# Fitting a minibinder to an Mrr domain protein

How do you bind a greasy patch with charges all around it? This site on a type IV restriction endonuclease Mrr domain-containing protein from Chloroflexota mixes leucines and an isoleucine with acids, arginines and glutamines. A binder has to cover the hydrocarbon while leaving the polar groups either a partner or access to water.

Target sequence: MPSTRELCQLARQAGYEVIGEQQIRTNRWLLTLRDAEHAELLVLVQARRLVVAADVQDLAELVQLRRASRGILLVYGGTFSPAAQRTLAELPGAPLQLCGALPPAAPPAPDERIKVVAPHPIG

Starting minibinder, 75 residues: SRAERIVRLFERLGGSPDVRRFFIDLLAEYVDEDPEEAERALRRLERRAGNDRRFRRDLKRLIQRIRRRRREAAQ

Computed backbone of the complex, before any changes:
């Protein structure tokens, strides 16, 4: 079972700035992070074997109400139910990811990468 | 409404003092946007505040801010 301190360390190691951390339950946290582009994101952390559809709905509400740029539903030591995956698919335009580990906040040196030419503003 | 969504989310998530601060900040963004809806939400949360004096104080400050804004809008 991770601690709040360990989760914040993992977020910083991935390159995020930690703006806030709230423990909801012994196995559930809400992190407010800032990425390398200074965009705010919410991470709902679930340290349990199965993450369900209601967890996706909770994160979607949090992101929308907070007006965060995006949200990450992070499972720690578990998996996402098929219903959770369907719920994400049924929320078009919701900037949410389901993850087993925090993705990097941003590439640190964009000049060392081959730039993909697509000028599309959203992935 | 957004205020009703915030209150329902608080009922699911807001049992800890850490989370209560998050919801105060969330509602503060809402106060000037829709003061009537925000006041209704804040009164529901006030009934749920129990013995948390800091949370009750923060809720009362937001309600006072709403009432001031509504008086100013009525002039």
């Amino acid at each position: 079972m991770p601690s709040t301190r360990e989760l914040c360390q993992l977020a910083r190691q991935a390159g995020y700035e930690v703006i806030g951390e709230q423990q909801i339950r012994t196995n559930r946290w809400l992190l407010t992070l800032r990425d390398a582009e200074h965009a705010e994101l919410l991470v709902l952390v679930q340290a349990r074997r199965l993450v369900v559809a209601a967890d996706v709905q909770d994160l979607a509400e949090l992101v929308q109400l907070r007006r965060a740029s995006r949200g990450i539903l992070l499972v720690y030591g578990g998996t996402f139910s098929p219903a959770a995956q369907r719920t994400l698919a049924e929320l078009p335009g919701a900037p949410l990811q389901l993850c087993g580990a925090l993705p990097p906040a941003a590439p640190p040196a964009p000049d060392e990468r081959i730039k993909v030419v697509a000028p599309h503003p959203i992935g | 409404s957004r205020a009703e969504r915030i209150v329902r989310l608080f009922e699911r998530l807001g049992g800890s003092p850490d989370v209560r601060r998050f919801f105060i900040d969330l509602l503060a963004e809402y106060v000037d946007e829709d003061p009537e809806e925000a006041e209704r939400a804040l009164r529901r949360l006030e009934r749920r505040a129990g013995n948390d004096r800091r949370f009750r104080r923060d809720l009362k400050r937001l309600i006072q801010r709403i009432r001031r804004r509504r008086r100013e809008a009525a002039q």

All structures here are modeled, and each verdict on binding is predicted from the modeled interface, not measured.

The binder's first helix lies against a target helix carrying Asp58, Glu61, Leu62 and Leu65. Its second helix stretches from the target's strand residues Gln22, Ile24 and Leu30 to Arg66 and Arg67. Each mutant is made from, and compared with, the best design so far, called the current lead.

## 1. E29L

With E29L, in the binder's second helix, predicted affinity increases. Glu29 forms a salt bridge with the target's Arg66, whereas leucine packs against that arginine, and binder Phe22 gains contact with target Leu42. Arginine has a hydrocarbon stem beneath its charged tip, and covering it may be worth more here than pairing the charge. This mutant becomes the current lead.

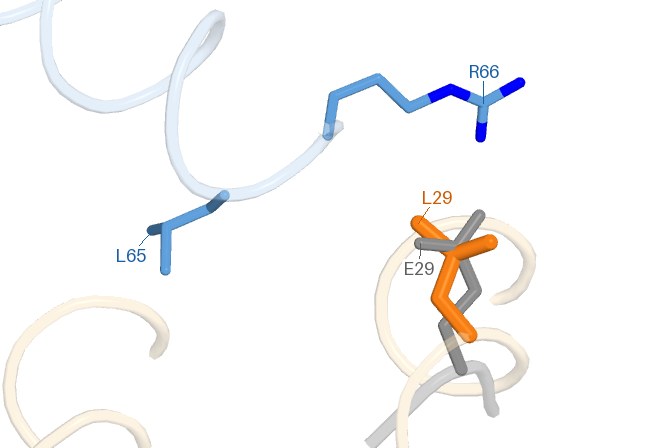
E29L beside target Leu65 and Arg66, with the old side chain in gray, the new one in orange and target residues in blue. Throughout, dashed lines are the polar contacts of just the one model drawn; only those that persist from model to model count as bonds in the text.

## 2. L13K

L13K, in the first helix, is predicted to weaken binding greatly. Leu13 rests against the target's Ile24 and Leu62. The lysine mutant cannot be placed reliably, so its contacts are unknown, but burying a charge between these nonpolar residues would probably be costly.

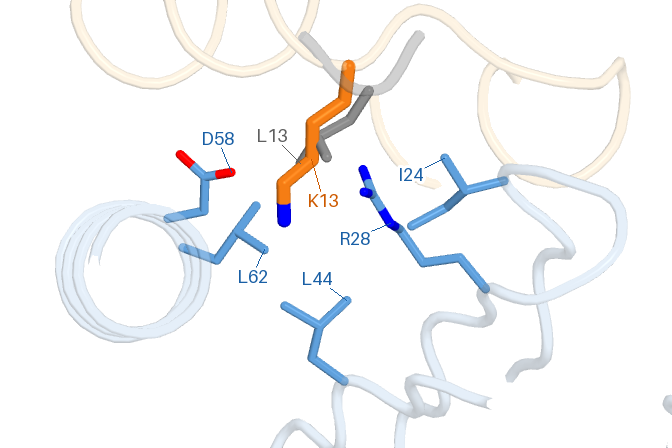
L13K laid onto the earlier design's pose, with target Ile24, Arg28, Leu44, Asp58 and Leu62.

## 3. L13F

The predicted effect of L13F is negative. Phenylalanine keeps leucine's contacts with target Ile24 and Leu62 and also reaches Asp58. The ring may be too bulky for this spot, or may shield the acid from water without offering it a partner.

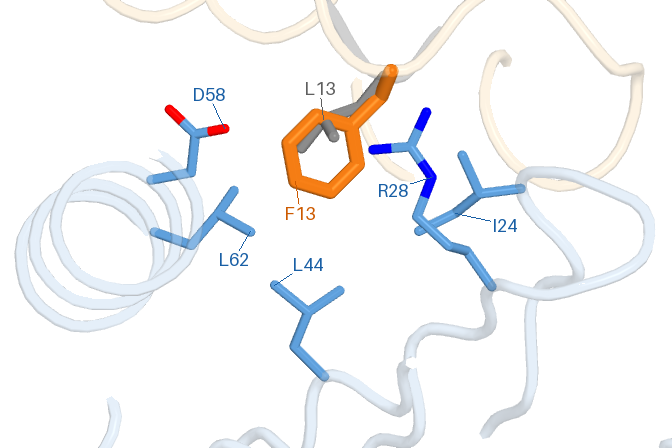
L13F among target Ile24, Arg28, Leu44, Asp58 and Leu62.

## 4. L26E

Predicted binding is much weaker with L26E, in the second helix. Like leucine, glutamate lies against target Leu65 and Arg66, and it even adds a salt bridge to Arg66. However, binder Arg2 and Arg5 lose contact with target Leu65, and Arg5 loses its hydrogen bond to target Gln64. The new ion pair apparently cannot repay the cost of putting a charge into this packed region.

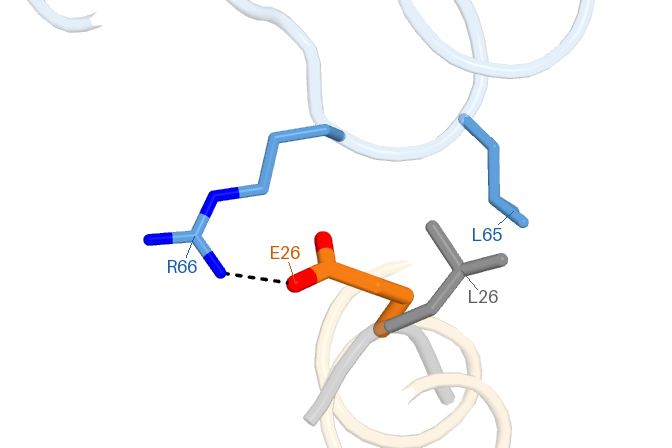
L26E next to target Leu65 and Arg66.

## 5. L13I

Predicted affinity decreases with L13I. Both isomers touch target Ile24 and Leu62, but the neighboring binder Arg12 stops packing against target Asp58. Isoleucine branches closer to the backbone, so this result, together with the phenylalanine one, suggests that position 13 needs leucine's shape as well as its greasiness.

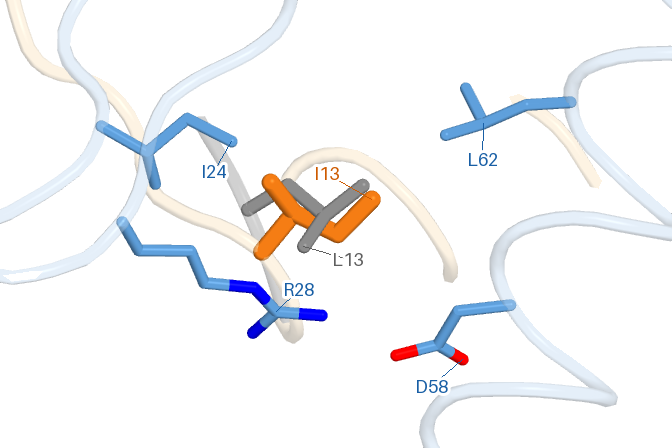
L13I with target Ile24, Arg28, Asp58 and Leu62.

## 6. E37M

E37M, in the third helix, leaves predicted binding about the same. Neither side chain makes lasting contact with the target. Binder Arg5 slips off target Leu65 and binder Phe22 off target Leu42, with no evident net cost. The current lead keeps Glu37.

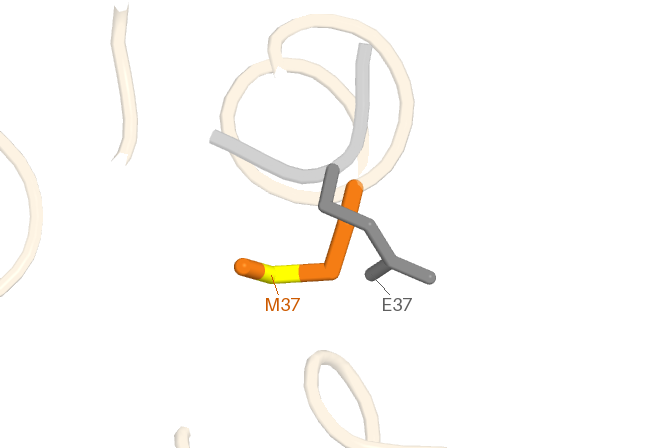
E37M, with no target residue close enough to be drawn.

## 7. R40E

R40E, also in the third helix, is predicted to strengthen binding. Neither residue steadily touches the target, so the contacts do not explain the gain. Reversing a charge on this arginine-rich binder might help its overall electrostatics or its fold. The mutation joins E29L in the current lead.

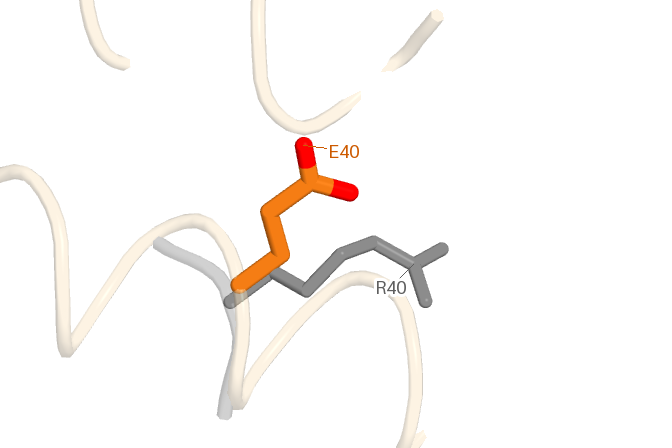
R40E, with no target residue near enough to appear.

## 8. D18E

D18E, early in the second helix, has a negative predicted effect. Asp18 sits against target Gln22; glutamate does too, and adds a hydrogen bond to the backbone of target Gln23. These contacts offer no clear reason for the loss, though a longer, more flexible side chain may cost more to hold in place.

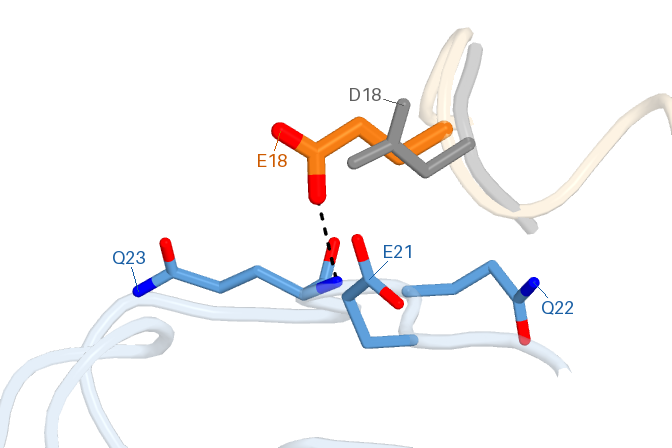
D18E alongside target Glu21, Gln22 and Gln23.

## 9. R2I/V19M

Predicted binding is stronger with R2I/V19M. In the first helix, Arg2 sits near the like-charged target Arg67, while Ile2 only grazes target Leu65. In the second, Val19 touches target Ile24, while Met19 spreads across Gln22, Ile24 and Leu30. Binder Phe22 loses contact with target Leu42.

Less repulsion, fuller coverage of the strands, or both could explain the gain, but neither mutation is tested alone. Both enter the current lead.

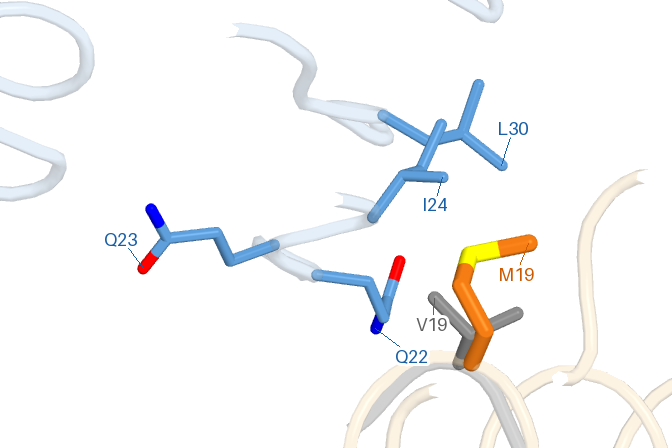
V19M with target Gln22, Gln23, Ile24 and Leu30.

## 10. E33I

The predicted effect of E33I, in a binder loop, is neutral. A salt bridge to target Arg67 gives way to packing against the same residue. Binder Tyr30 picks up target Leu65, while binder Leu9 and Leu29 lose target Asp58 and Arg66, respectively. The gains and losses seem to cancel, and Glu33 stays.

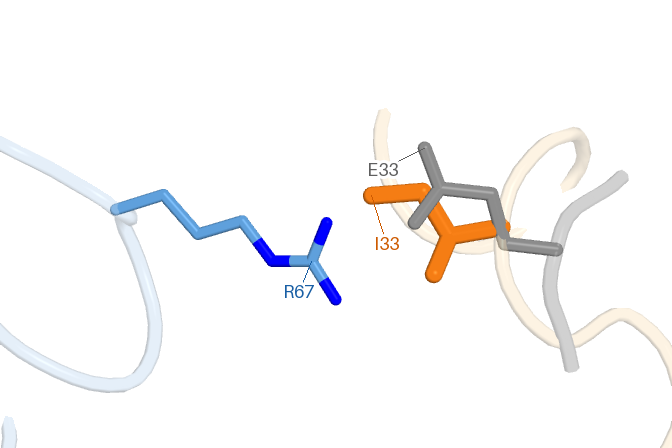
E33I beside target Arg67.

## 11. L9Y

With L9Y, in the first helix, predicted affinity decreases. Leu9 nestles against target Asp58, Glu61 and Leu62. Tyrosine touches both acids and hydrogen-bonds to Asp58, but gives up Leu62. Binder Arg12 also stops packing against target Asp58, and binder Leu13 against target Ile24, suggesting that the ring disturbs its neighbors' fit.

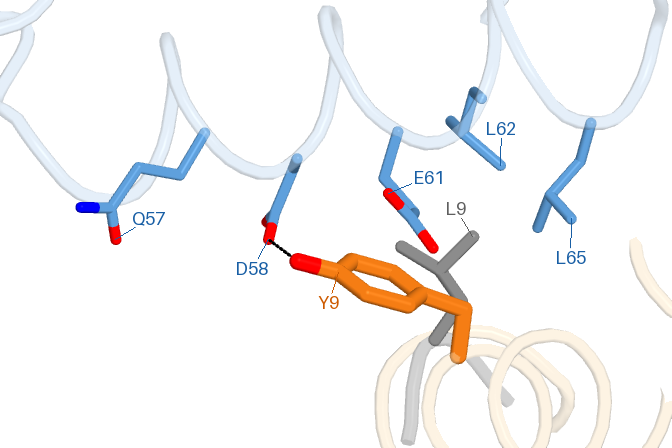
L9Y among target Gln57, Asp58, Glu61, Leu62 and Leu65.

## 12. D18N

D18N is predicted to weaken binding. In the current lead, Asp18 now touches target Gln22 and Gln23 and hydrogen-bonds to the Gln23 backbone. Asparagine keeps that bond and the Gln22 contact but no longer packs against Gln23. Binder Leu9 and Leu13 also lose target Asp58 and Ile24, respectively. Since glutamate falls short too, both aspartate's length and its charge may matter.

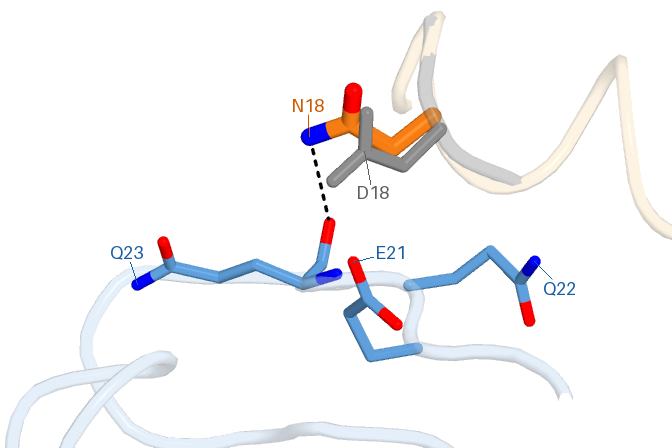
D18N alongside target Glu21, Gln22 and Gln23.

## 13. L29M

Predicted affinity is essentially unchanged by L29M. Methionine preserves leucine's packing against target Arg66 and extends to Arg67. Either nonpolar side chain seems to serve, and the current lead retains Leu29.

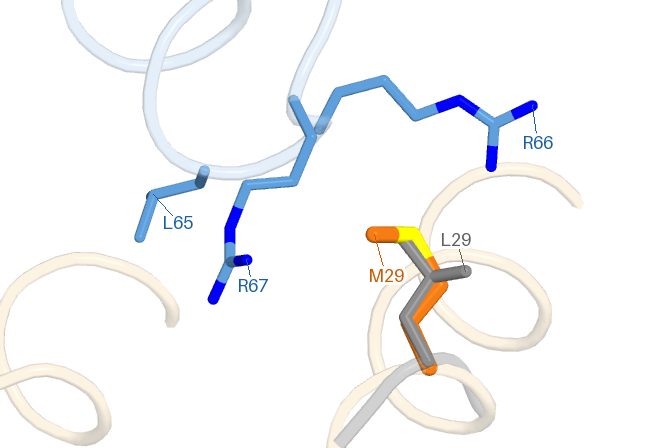
L29M near target Leu65, Arg66 and Arg67.

## 14. L9K

L9K makes little difference to predicted binding. Lysine keeps leucine's contacts with target Glu61 and Leu62 and turns the Asp58 contact into a salt bridge. Binder Arg5 gains packing against target Glu61, and binder Leu13 trades target Ile24 for Asp58. A charge is probably tolerated here because the stem can pack while the tip finds an acid. Leu9 stays.

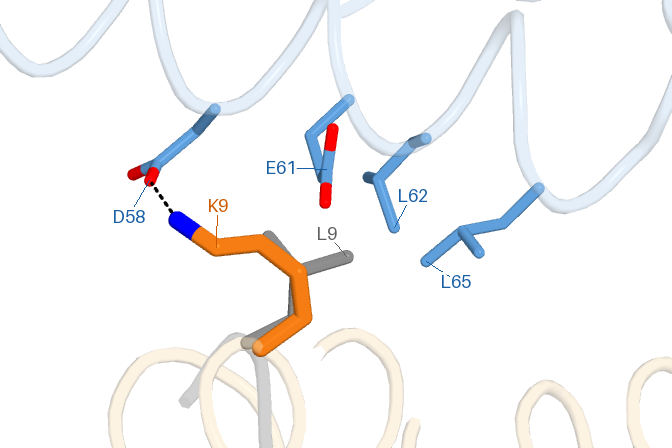
L9K with target Asp58, Glu61, Leu62 and Leu65.

## 15. L9I

With L9I, predicted affinity holds roughly steady. Isoleucine touches target Asp58 and Leu62 but drops Glu61, against which binder Arg5 now packs. Binder Leu13 loses target Ile24. Position 9 appears more tolerant of this isomer than position 13, but the mutation is not carried forward.

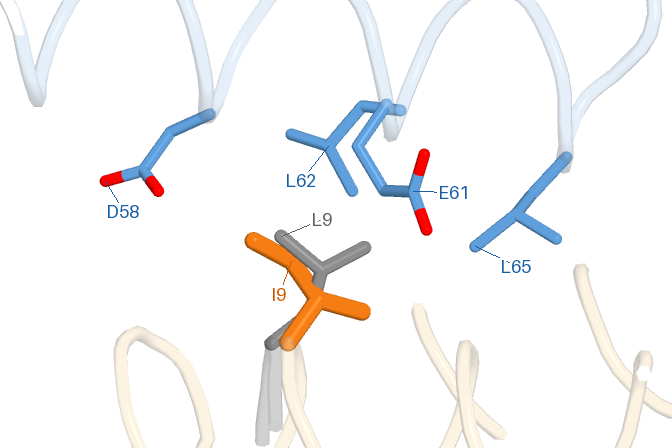
L9I beside target Asp58, Glu61, Leu62 and Leu65.

## 16. R5V

R5V, in the first helix, has a neutral predicted effect. Arg5 forms a salt bridge with target Glu61, hydrogen-bonds to Gln64 and leans on Leu65. Valine simply packs against Glu61 and Leu65, and binder Tyr30 also gains contact with target Leu65. That packing may offset the lost polar bonds. The current lead keeps Arg5.

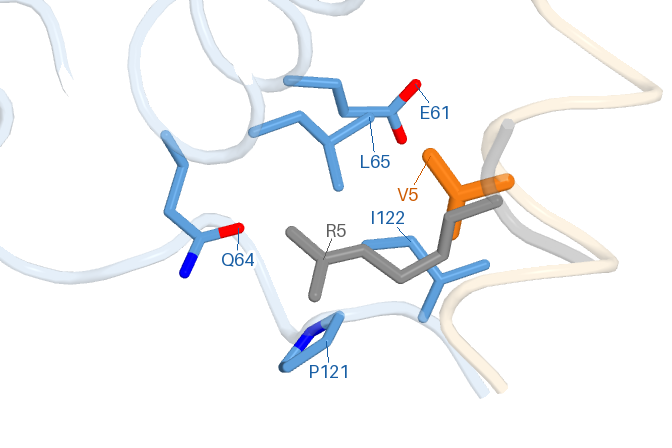
R5V with target Glu61, Gln64, Leu65, Pro121 and Ile122.

## 17. I2T

Predicted binding is about the same with I2T. Isoleucine and the smaller, more polar threonine each just brush target Leu65, which suggests that hydrophobic packing at binder position 2 contributes little. Ile2 remains.

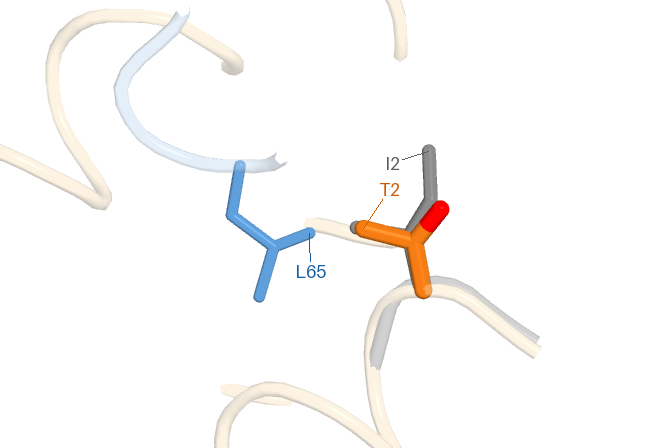
I2T near target Leu65.

## 18. L9F

Predicted affinity decreases sharply with L9F. Phenylalanine touches target Asp58, Glu61 and Leu62, just as leucine does. Nearby, however, binder Arg12 stops packing against target Asp58, and binder Leu13 loses both target Ile24 and Leu62. The ring may wedge this end of the helix away. Tyrosine's smaller penalty could reflect its hydrogen bond and its sparing of Leu13's contact with Leu62.

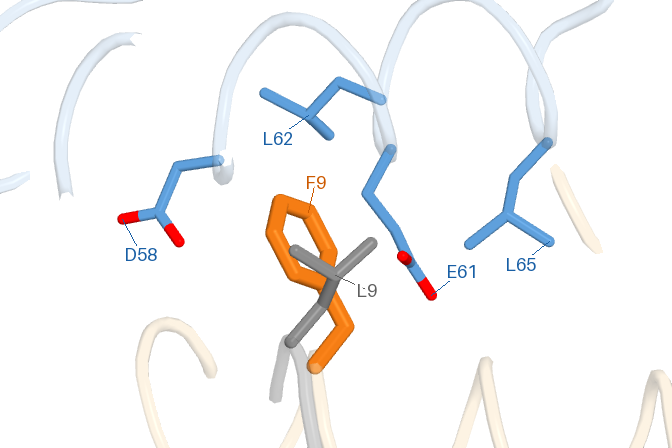
L9F among target Asp58, Glu61, Leu62 and Leu65.

## 19. R8G/L9I

R8G/L9I, in the first helix, leaves predicted affinity about where it is. Glycine removes Arg8's salt bridge to target Glu61, while Ile9 keeps leucine's contacts with target Asp58, Glu61 and Leu62. Binder Arg5 gains packing against Glu61, and binder Leu13 loses target Ile24. Because L9I alone is also neutral, the Arg8 bridge looks dispensable in this setting. Neither mutation is kept.

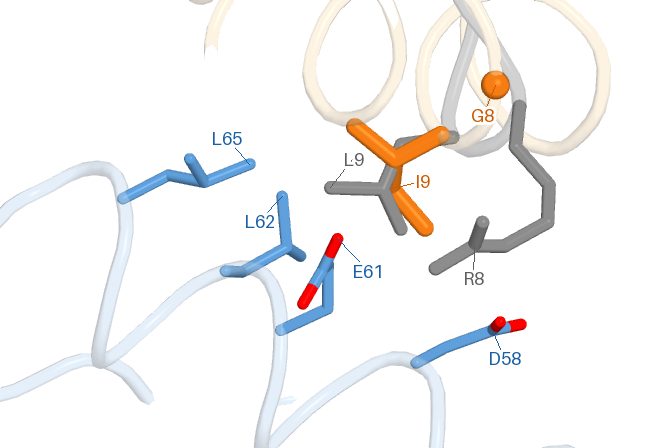
R8G/L9I with target Asp58, Glu61, Leu62 and Leu65.

## What this target wants from a binder

The best design overall is mutant 9, which carries R2I/V19M/E29L/R40E. Its predicted binding is much stronger than the starting design's, and its interface is modeled with confidence.

Final sequence: SIAERIVRLFERLGGSPDMRRFFIDLLALYVDEDPEEAEEALRRLERRAGNDRRFRRDLKRLIQRIRRRRREAAQ

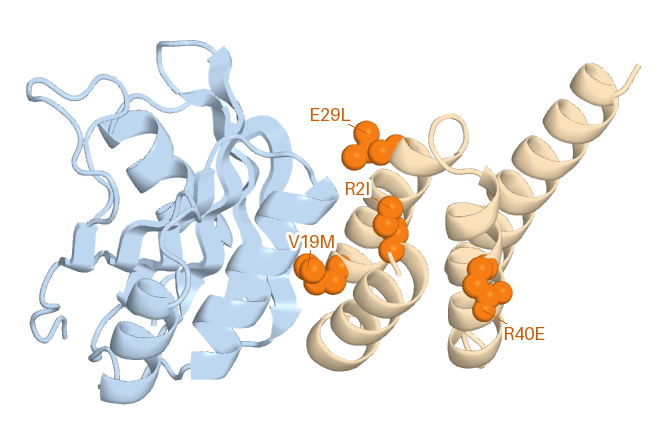
The whole final complex, with the target in pale blue, the binder in pale orange and side chains that differ from the start as orange spheres.

The predictions favor a closely fitted nonpolar center. Leucine is preferred at binder position 13, against target Ile24 and Leu62, and at position 26, against target Leu65 and Arg66. Binder Met19 and Phe22 cover the target's strands, although Met19 is never tested alone and Phe22 is never varied. Binder position 9 accepts leucine, isoleucine or lysine, and position 29 favors leucine or methionine over glutamate.

Around the rim, the predictions favor aspartate at binder position 18, beside target Gln22 and Gln23, and away from the interface they favor glutamate over arginine at position 40. Binder Arg5, Arg8 and Arg12 pair with the target's acids, and binder Glu33 with target Arg67, yet mutants lacking the bridge at position 5, 8 or 33 are predicted to bind about as well.

The changes to avoid, on these predictions, are lysine at position 13 or glutamate at 26, aromatic rings at 9 or 13, and even close substitutes for Leu13 or Asp18. On this modeled surface, an extra salt bridge or hydrogen bond does not appear to make up for disturbed packing at the center.